# A nanobody against an archaeal Nmd3 domain, swap by swap

Our target comes from an archaeal Nmd3 N-terminal domain-containing protein: MAELTVPHSDYFEGVLQLRGGTDEIRTWIVKRVKKDGKALITKIKKVRNGHDFYFSDQHYLQSFGKKLKQTFPGVLKASRKLHTQHRVTSKILYRVNVLFKPIPFRKEQIITLRGDKVKLLAFGQTAQIQYEKSGKKKNISLEQLMTARS

Our starting nanobody, numbered sequentially like the target, is this: QVQLVESGGSLVQPGGSLRLSCAASGRTSSISMMGWFRQAPGKEREFVAAILWGFAYTNYADSAKGRFTLSRDNTKNTVYLQMNSLKPDDTAVYYCAAGETIPLENWRKGVDYWGQGTQVTVSS

Predicted starting complex, target first:
Amino acid sequence: MAELTVPHSDYFEGVLQLRGGTDEIRTWIVKRVKKDGKALITKIKKVRNGHDFYFSDQHYLQSFGKKLKQTFPGVLKASRKLHTQHRVTSKILYRVNVLFKPIPFRKEQIITLRGDKVKLLAFGQTAQIQYEKSGKKKNISLEQLMTARS
Amino acid sequence: QVQLVESGGSLVQPGGSLRLSCAASGRTSSISMMGWFRQAPGKEREFVAAILWGFAYTNYADSAKGRFTLSRDNTKNTVYLQMNSLKPDDTAVYYCAAGETIPLENWRKGVDYWGQGTQVTVSS
């Protein structure tokens, strides 16, 4: 209902760096930010292995990153970098950077993890794998899963 | 670098239909969006519609919603604007536009390449 405004059309306070991903994930990001109505994506830039989404509000971007990870299995890293300091008010302005890498594997896929062939049985906030040779099952972090090769 | 060639502009009666096309050539791999703007005499160039590469997302200006359909042929780097239920207010030069970034809040600023325009006239 309330209209969002920005100081100018190129304004941004942070960047969501999506690396990998699908049309579904990219479309979900744009539609969800619009539905929430709390920030704007002022531009999107295609990069070598993904897209950079420029967000008008740094606090929203941080919370959006958490929601994104809850919706799509992947690895999330957030950082905050000093951007500028307003001389009159002494306010410190930060630039937020959120990196998200969705899992590029599918359920039941055979992948190589540290030299071992494993079957990806399930994944969400963690991943369950089964070693091909031993048949043993193990839960690993998504960060560990992302080191695998297919 | 990128060249845009429009076609399909003509004179039509109110209520008629017209299909514009725009073919991109050159270094098209850097394009992230293509679309249409229009400019009536004495007015500023205004956004009509755009389609985003790599998204299931097409955006229309309010004046175009429900009457215009933007579509894409990736094999030819071509976009089409199907315009139905045309009104005299739709009279304008229609420009194909393309950009390397997607400026969701100001489509005009994201345009890196313009076509030369094609005249659409809606008159009885």

The site spans a target helix bearing Arg26, Thr27 and Val30, strands bearing Ile44, His51 and Phe53, and loops bearing Ser9 and Leu40. The nanobody meets it with its CDR2 and CDR3 loops. Every structure and binding outcome here is computed rather than measured. Each variant is built on the best design so far, the current lead, and compared with it.

## Tyrosine 57 to glutamine

Here tyrosine 57 to glutamine keeps predicted binding steady. This CDR2 ring rests on target Val30, whereas glutamine only grazes Thr27 and Lys31. The ring seems dispensable, but we keep the starting design.

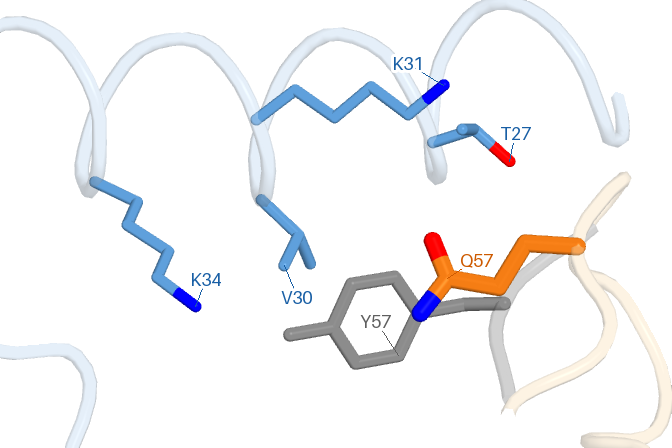
Tyrosine 57 to glutamine by target Thr27, Val30, Lys31 and Lys34, with the old side chain gray, the new orange and the target blue. Here and below, any dashes link polar atoms that lie close in one sampled model; a bond that most other predictions lack is treated as absent in the text.

## Tryptophan 107 to phenylalanine

Tryptophan 107 to phenylalanine yields a binder expected to grip just as firmly. Neither ring makes lasting target contact from this CDR3 position, and tryptophan stays.

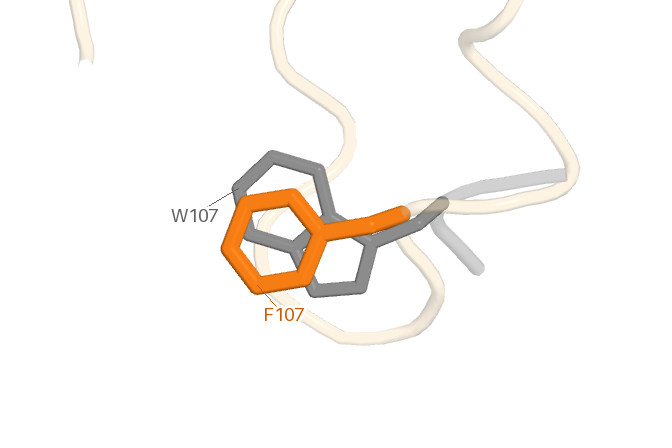
Tryptophan 107 to phenylalanine, with no target residue close enough to draw.

## Isoleucine 102 to serine

With isoleucine 102 to serine, predicted affinity is neither gained nor lost. This CDR3 residue stops packing on target Ile44, but their backbone-to-backbone hydrogen bond survives, suggesting that the main chain matters more. We keep isoleucine.

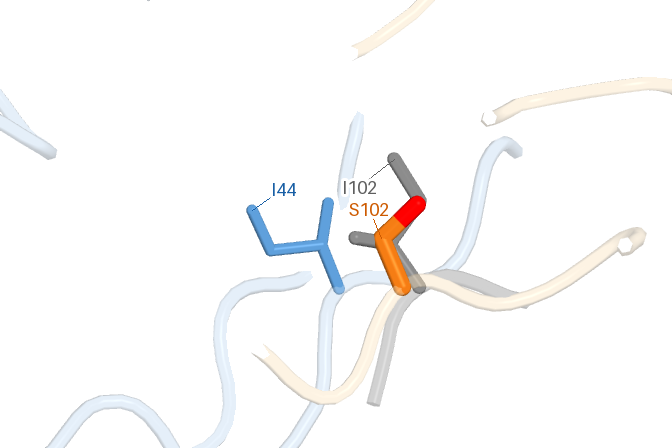
Isoleucine 102 to serine beside target Ile44.

## Asparagine 106 to aspartate

Asparagine 106 to aspartate leaves modelled binding about level. Neither the amide nor the acid steadily engages the target from CDR3, so the current lead stands.

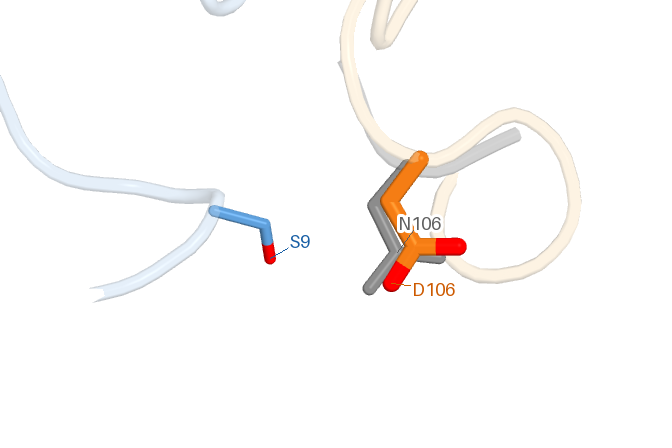
Asparagine 106 to aspartate near target Ser9.

## Phenylalanine 55 to tryptophan

Phenylalanine 55 to tryptophan gives a binder predicted to hold less firmly. Phenylalanine nestles among target Arg26, Val30, Ile44, His51 and Phe53, while the variant has no reliable placement. The larger ring probably overfills this pocket, and we drop it.

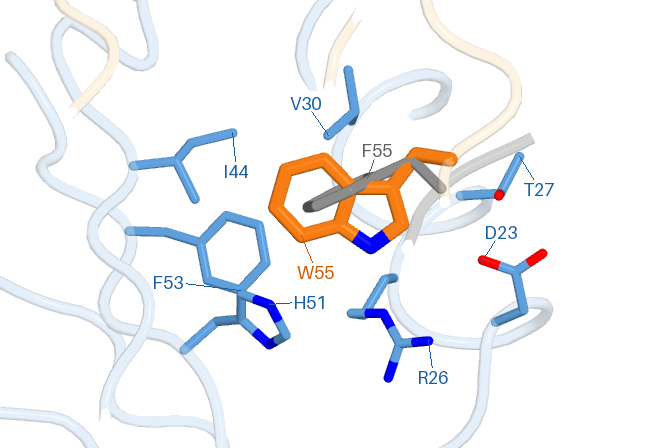
Phenylalanine 55 to tryptophan amid target Arg26, Val30, Ile44, His51 and Phe53.

## Alanine 56 to serine

As a result of alanine 56 to serine, predicted affinity rises. Both residues hydrogen-bond through their backbone to target Thr27, so the contacts do not explain the gain. This variant becomes the current lead.

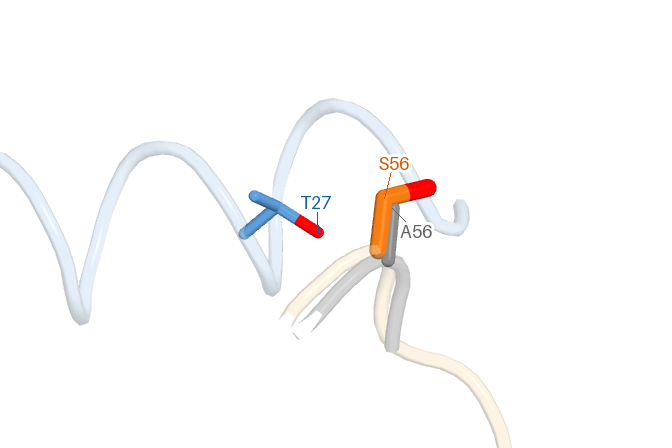
Alanine 56 to serine beside target Thr27.

## Tyrosine 57 to tryptophan

Here tyrosine 57 to tryptophan lowers predicted binding. In the current lead, tyrosine lies against target Val30 and Lys31; tryptophan lies against Thr27 and Val30. Since smaller glutamine is tolerated, extra bulk may sit poorly on this helix. Tyrosine stays.

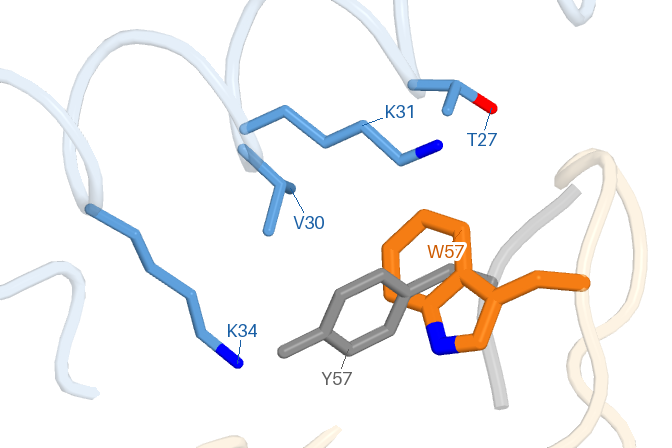
Tyrosine 57 to tryptophan by target Thr27, Val30, Lys31 and Lys34.

## Leucine 104 to lysine

Leucine 104 to lysine yields a binder with a weaker modelled grip. Leucine, in CDR3, packs on target Ile41 and Ile44. With lysine the nanobody docks differently, and this residue's backbone bonds to target His51. A charge likely suits that greasy patch badly, and we keep leucine.

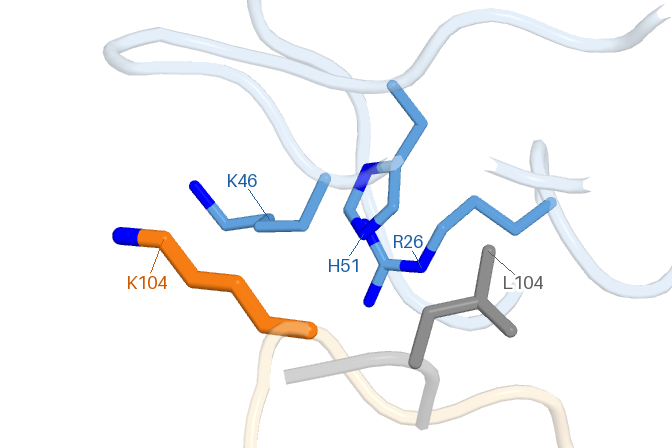
Leucine 104 to lysine by target Arg26, Lys46 and His51, with the old binder laid onto the new pose.

## Tyrosine 57 to arginine, glutamate 100 to proline

With tyrosine 57 to arginine and glutamate 100 to proline, much predicted affinity is lost. Tyrosine packs on target Val30 and Lys31, glutamate has no steady partner, and the variant cannot be placed with confidence. Arginine might repel Lys31, or proline might distort CDR3; we cannot separate them, and discard both.

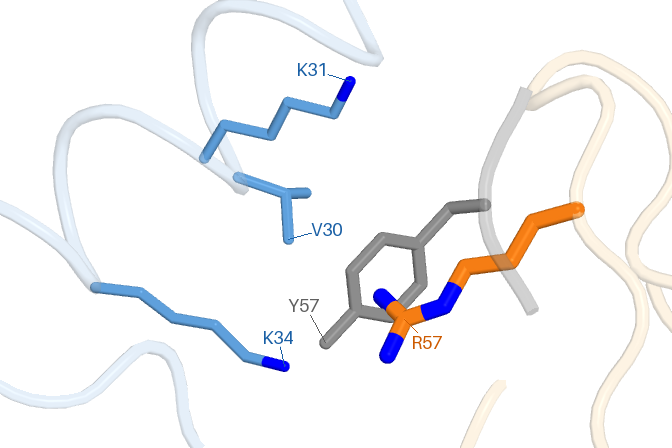
Tyrosine 57 to arginine near target Val30, Lys31 and Lys34.

## Glutamate 105 to tyrosine

Glutamate 105 to tyrosine keeps computed binding steady. Glutamate, in CDR3, leans on target Leu40, and the ring also reaches Val6, Ser9 and Thr42. Broader contact need not mean a better design, and glutamate stays.

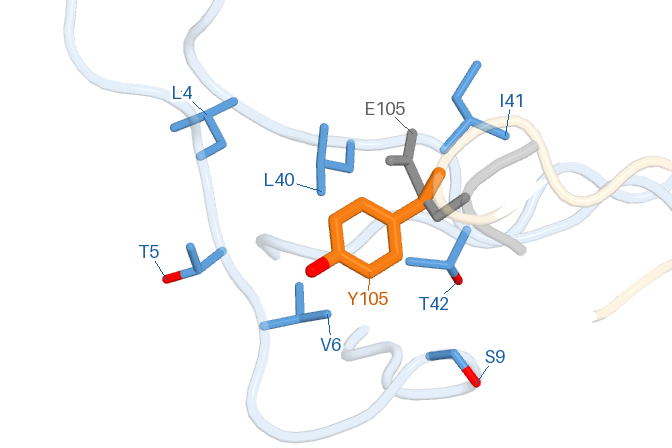
Glutamate 105 to tyrosine by target Val6, Ser9, Leu40 and Thr42.

## Phenylalanine 55 to serine, serine 56 to lysine

Phenylalanine 55 to serine with serine 56 to lysine yields a binder expected to grip far less firmly. No dependable pose remains to show the pocket packing or the backbone bond to target Thr27. Emptying the pocket is a plausible cause, though lysine may contribute. Neither swap is kept.

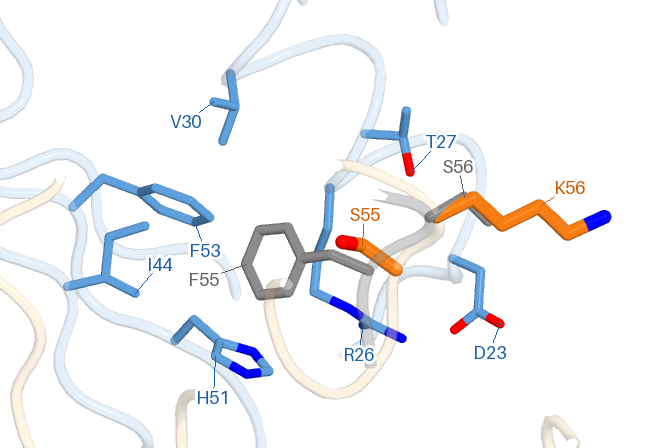
Phenylalanine 55 to serine and serine 56 to lysine by target Arg26, Thr27, Val30, Ile44 and Phe53.

## Glycine 54 to proline, isoleucine 102 to arginine

As a result of glycine 54 to proline and isoleucine 102 to arginine, predicted affinity falls sharply. The original residues make backbone bonds to target Arg26 and Ile44, respectively, and the variant's position is uncertain. Proline may strain CDR2, or arginine may crowd Ile44. Either could be responsible, and we drop both.

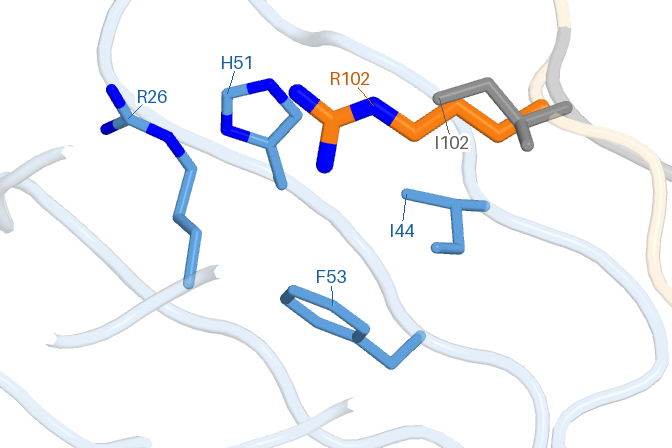
Isoleucine 102 to arginine by target Arg26, Ile44, His51 and Phe53, with the variant laid onto the earlier pose.

## Glutamate 105 to arginine

Here glutamate 105 to arginine leaves predicted binding about the same. Both side chains rest on target Leu40, so charge seems unimportant at this spot. The binder's Ser56 also gains hydrogen bonds to target Asp23, without net benefit. The current lead stands.

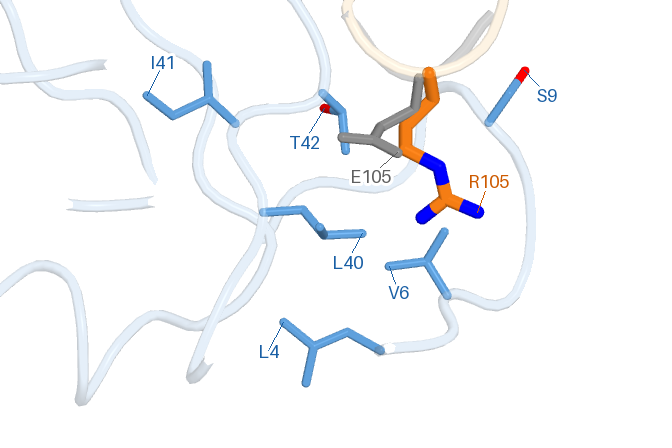
Glutamate 105 to arginine by target Val6, Ser9, Leu40 and Thr42.

## Glycine 54 to aspartate, serine 56 to leucine

Glycine 54 to aspartate with serine 56 to leucine gives a binder predicted to grip more firmly. The backbone bonds to target Arg26 and Thr27 persist. Aspartate adds a salt bridge to target Lys46, a hydrogen bond to His51 and packing on Arg26 and His51, although it approaches the like-charged Asp23. Leucine lies on target Asp23 and Thr27.

Both charge pairing and better coverage of the helix could help, so neither swap gets sole credit. Together they make the current lead.

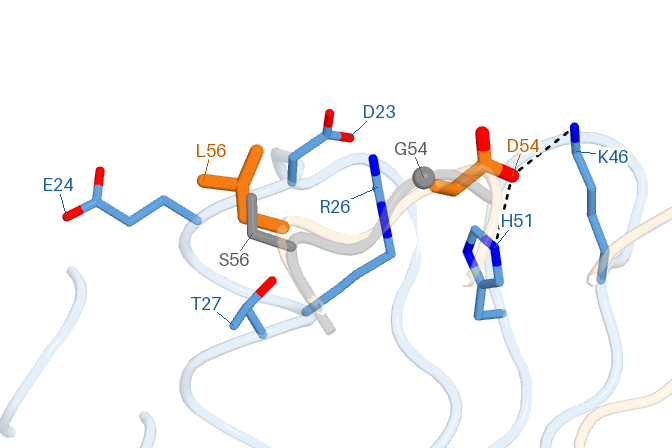
Glycine 54 to aspartate and serine 56 to leucine by target Asp23, Arg26, Thr27, Lys46 and His51.

## Proline 103 to serine

With proline 103 to serine, a great deal of modelled affinity is lost. Proline only brushes target Thr42 and Lys43, yet the variant finds no trustworthy pose. Perhaps serine gives up the ring's stiffening of CDR3 and offers nothing in return. We discard it.

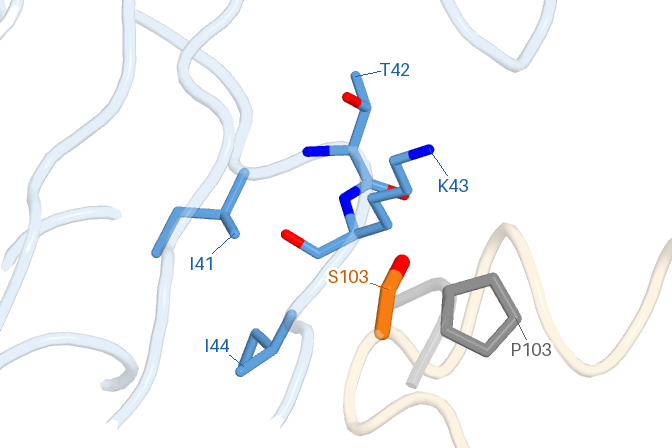
Proline 103 to serine by target Ile41, Thr42, Lys43 and Ile44, with the variant laid onto the earlier pose.

## Proline 103 to tyrosine

Here proline 103 to tyrosine greatly raises predicted binding. Where proline makes glancing contact, tyrosine packs on target Lys43 and hydrogen-bonds to Asp10. The binder's Leu56 also gains packing on target Glu24. Proline is therefore replaceable, apparently by a side chain long enough to reach these partners. This is now the current lead.

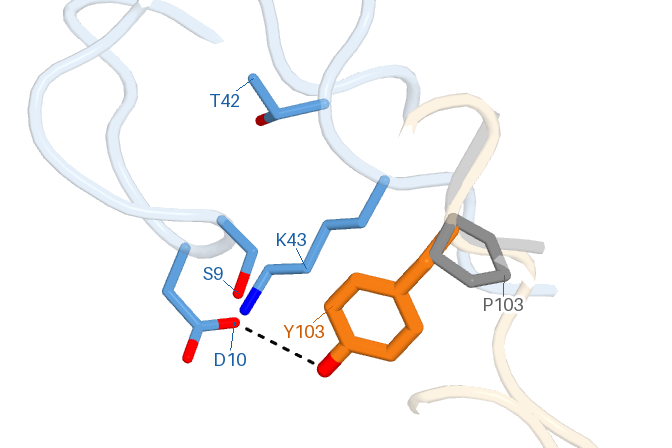
Proline 103 to tyrosine by target Ser9, Asp10, Thr42 and Lys43.

## Tyrosine 103 to arginine

Tyrosine 103 to arginine yields a binder expected to hold about as firmly. Arginine still packs on target Lys43 and trades the hydrogen bond to Asp10 for a salt bridge. However, it brings positive charge near Lys43, and the binder's Leu56 and Leu104 lose packing, on target Glu24 and on Ile41 and Ile44 respectively. These effects may cancel, and tyrosine stays.

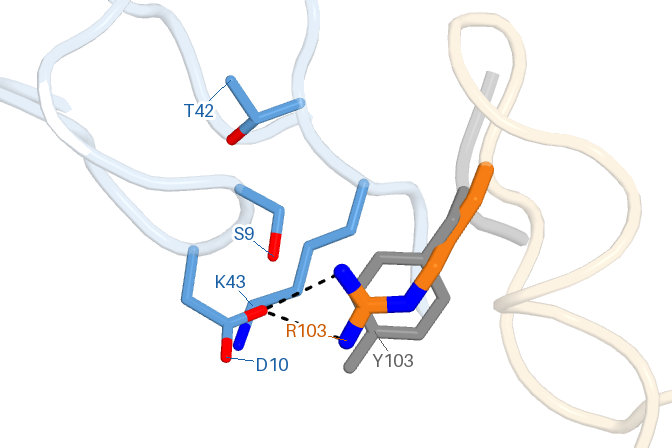
Tyrosine 103 to arginine by target Ser9, Asp10, Thr42 and Lys43.

## Serine 29 to tryptophan

As a result of serine 29 to tryptophan, predicted affinity is neither gained nor lost. Small or large, this CDR1 residue only skims target Lys46, and we keep serine.

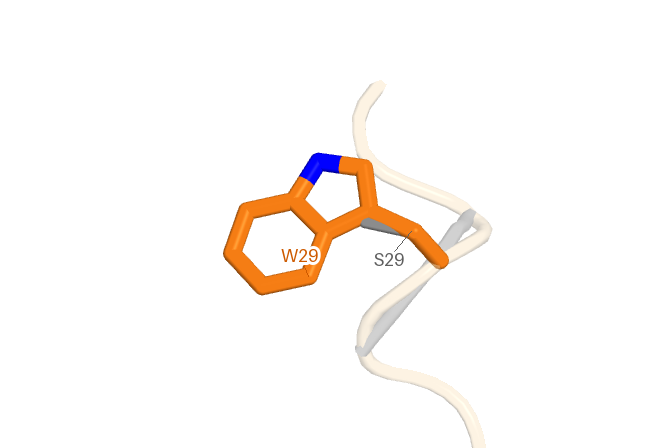
Serine 29 to tryptophan, with no target residue close enough to draw.

## What this target wants

The best design overall carries glycine 54 to aspartate, alanine 56 to leucine and proline 103 to tyrosine. It has a confidently modelled interface and is predicted to bind far better than the start.

Here is its sequence: QVQLVESGGSLVQPGGSLRLSCAASGRTSSISMMGWFRQAPGKEREFVAAILWDFLYTNYADSAKGRFTLSRDNTKNTVYLQMNSLKPDDTAVYYCAAGETIYLENWRKGVDYWGQGTQVTVSS

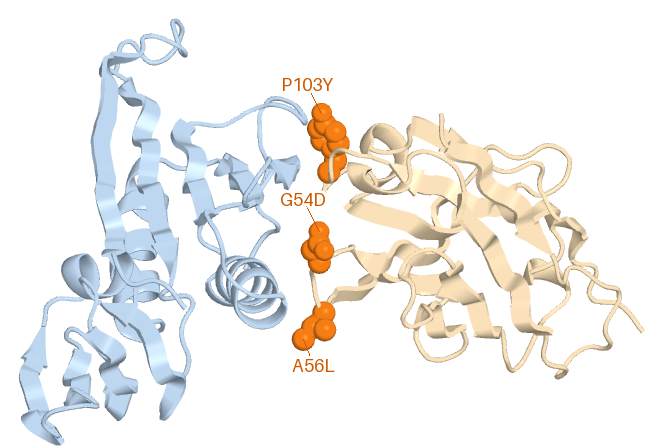
The final complex, target pale blue and binder pale orange, with side chains that differ from the start as orange spheres.

In CDR2, the predictions favor Phe55 in the pocket around target Val30, Ile44 and Phe53. Flanking it, they favor a pair: acidic Asp54 facing target Lys46, and nonpolar Leu56 along the helix, both keeping their backbone bonds.

In CDR3, they favor a backbone bond from position 102 to target Ile44, hydrophobic Leu104 by target Ile41 and Ile44, and a long side chain with a polar tip at 103, tyrosine or arginine, reaching target Asp10 and Lys43. The binder's Lys109 also meets target Ser9 and Asp10, but is untested. Binder positions 29, 105, 106 and 107 are indifferent to the swaps tried.

The predictions disfavor tryptophan at 55 or 57, lysine at 104 and serine at 103. They also warn against the paired swaps that put proline at 54 or 100, or serine at 55, though the blame there may be shared.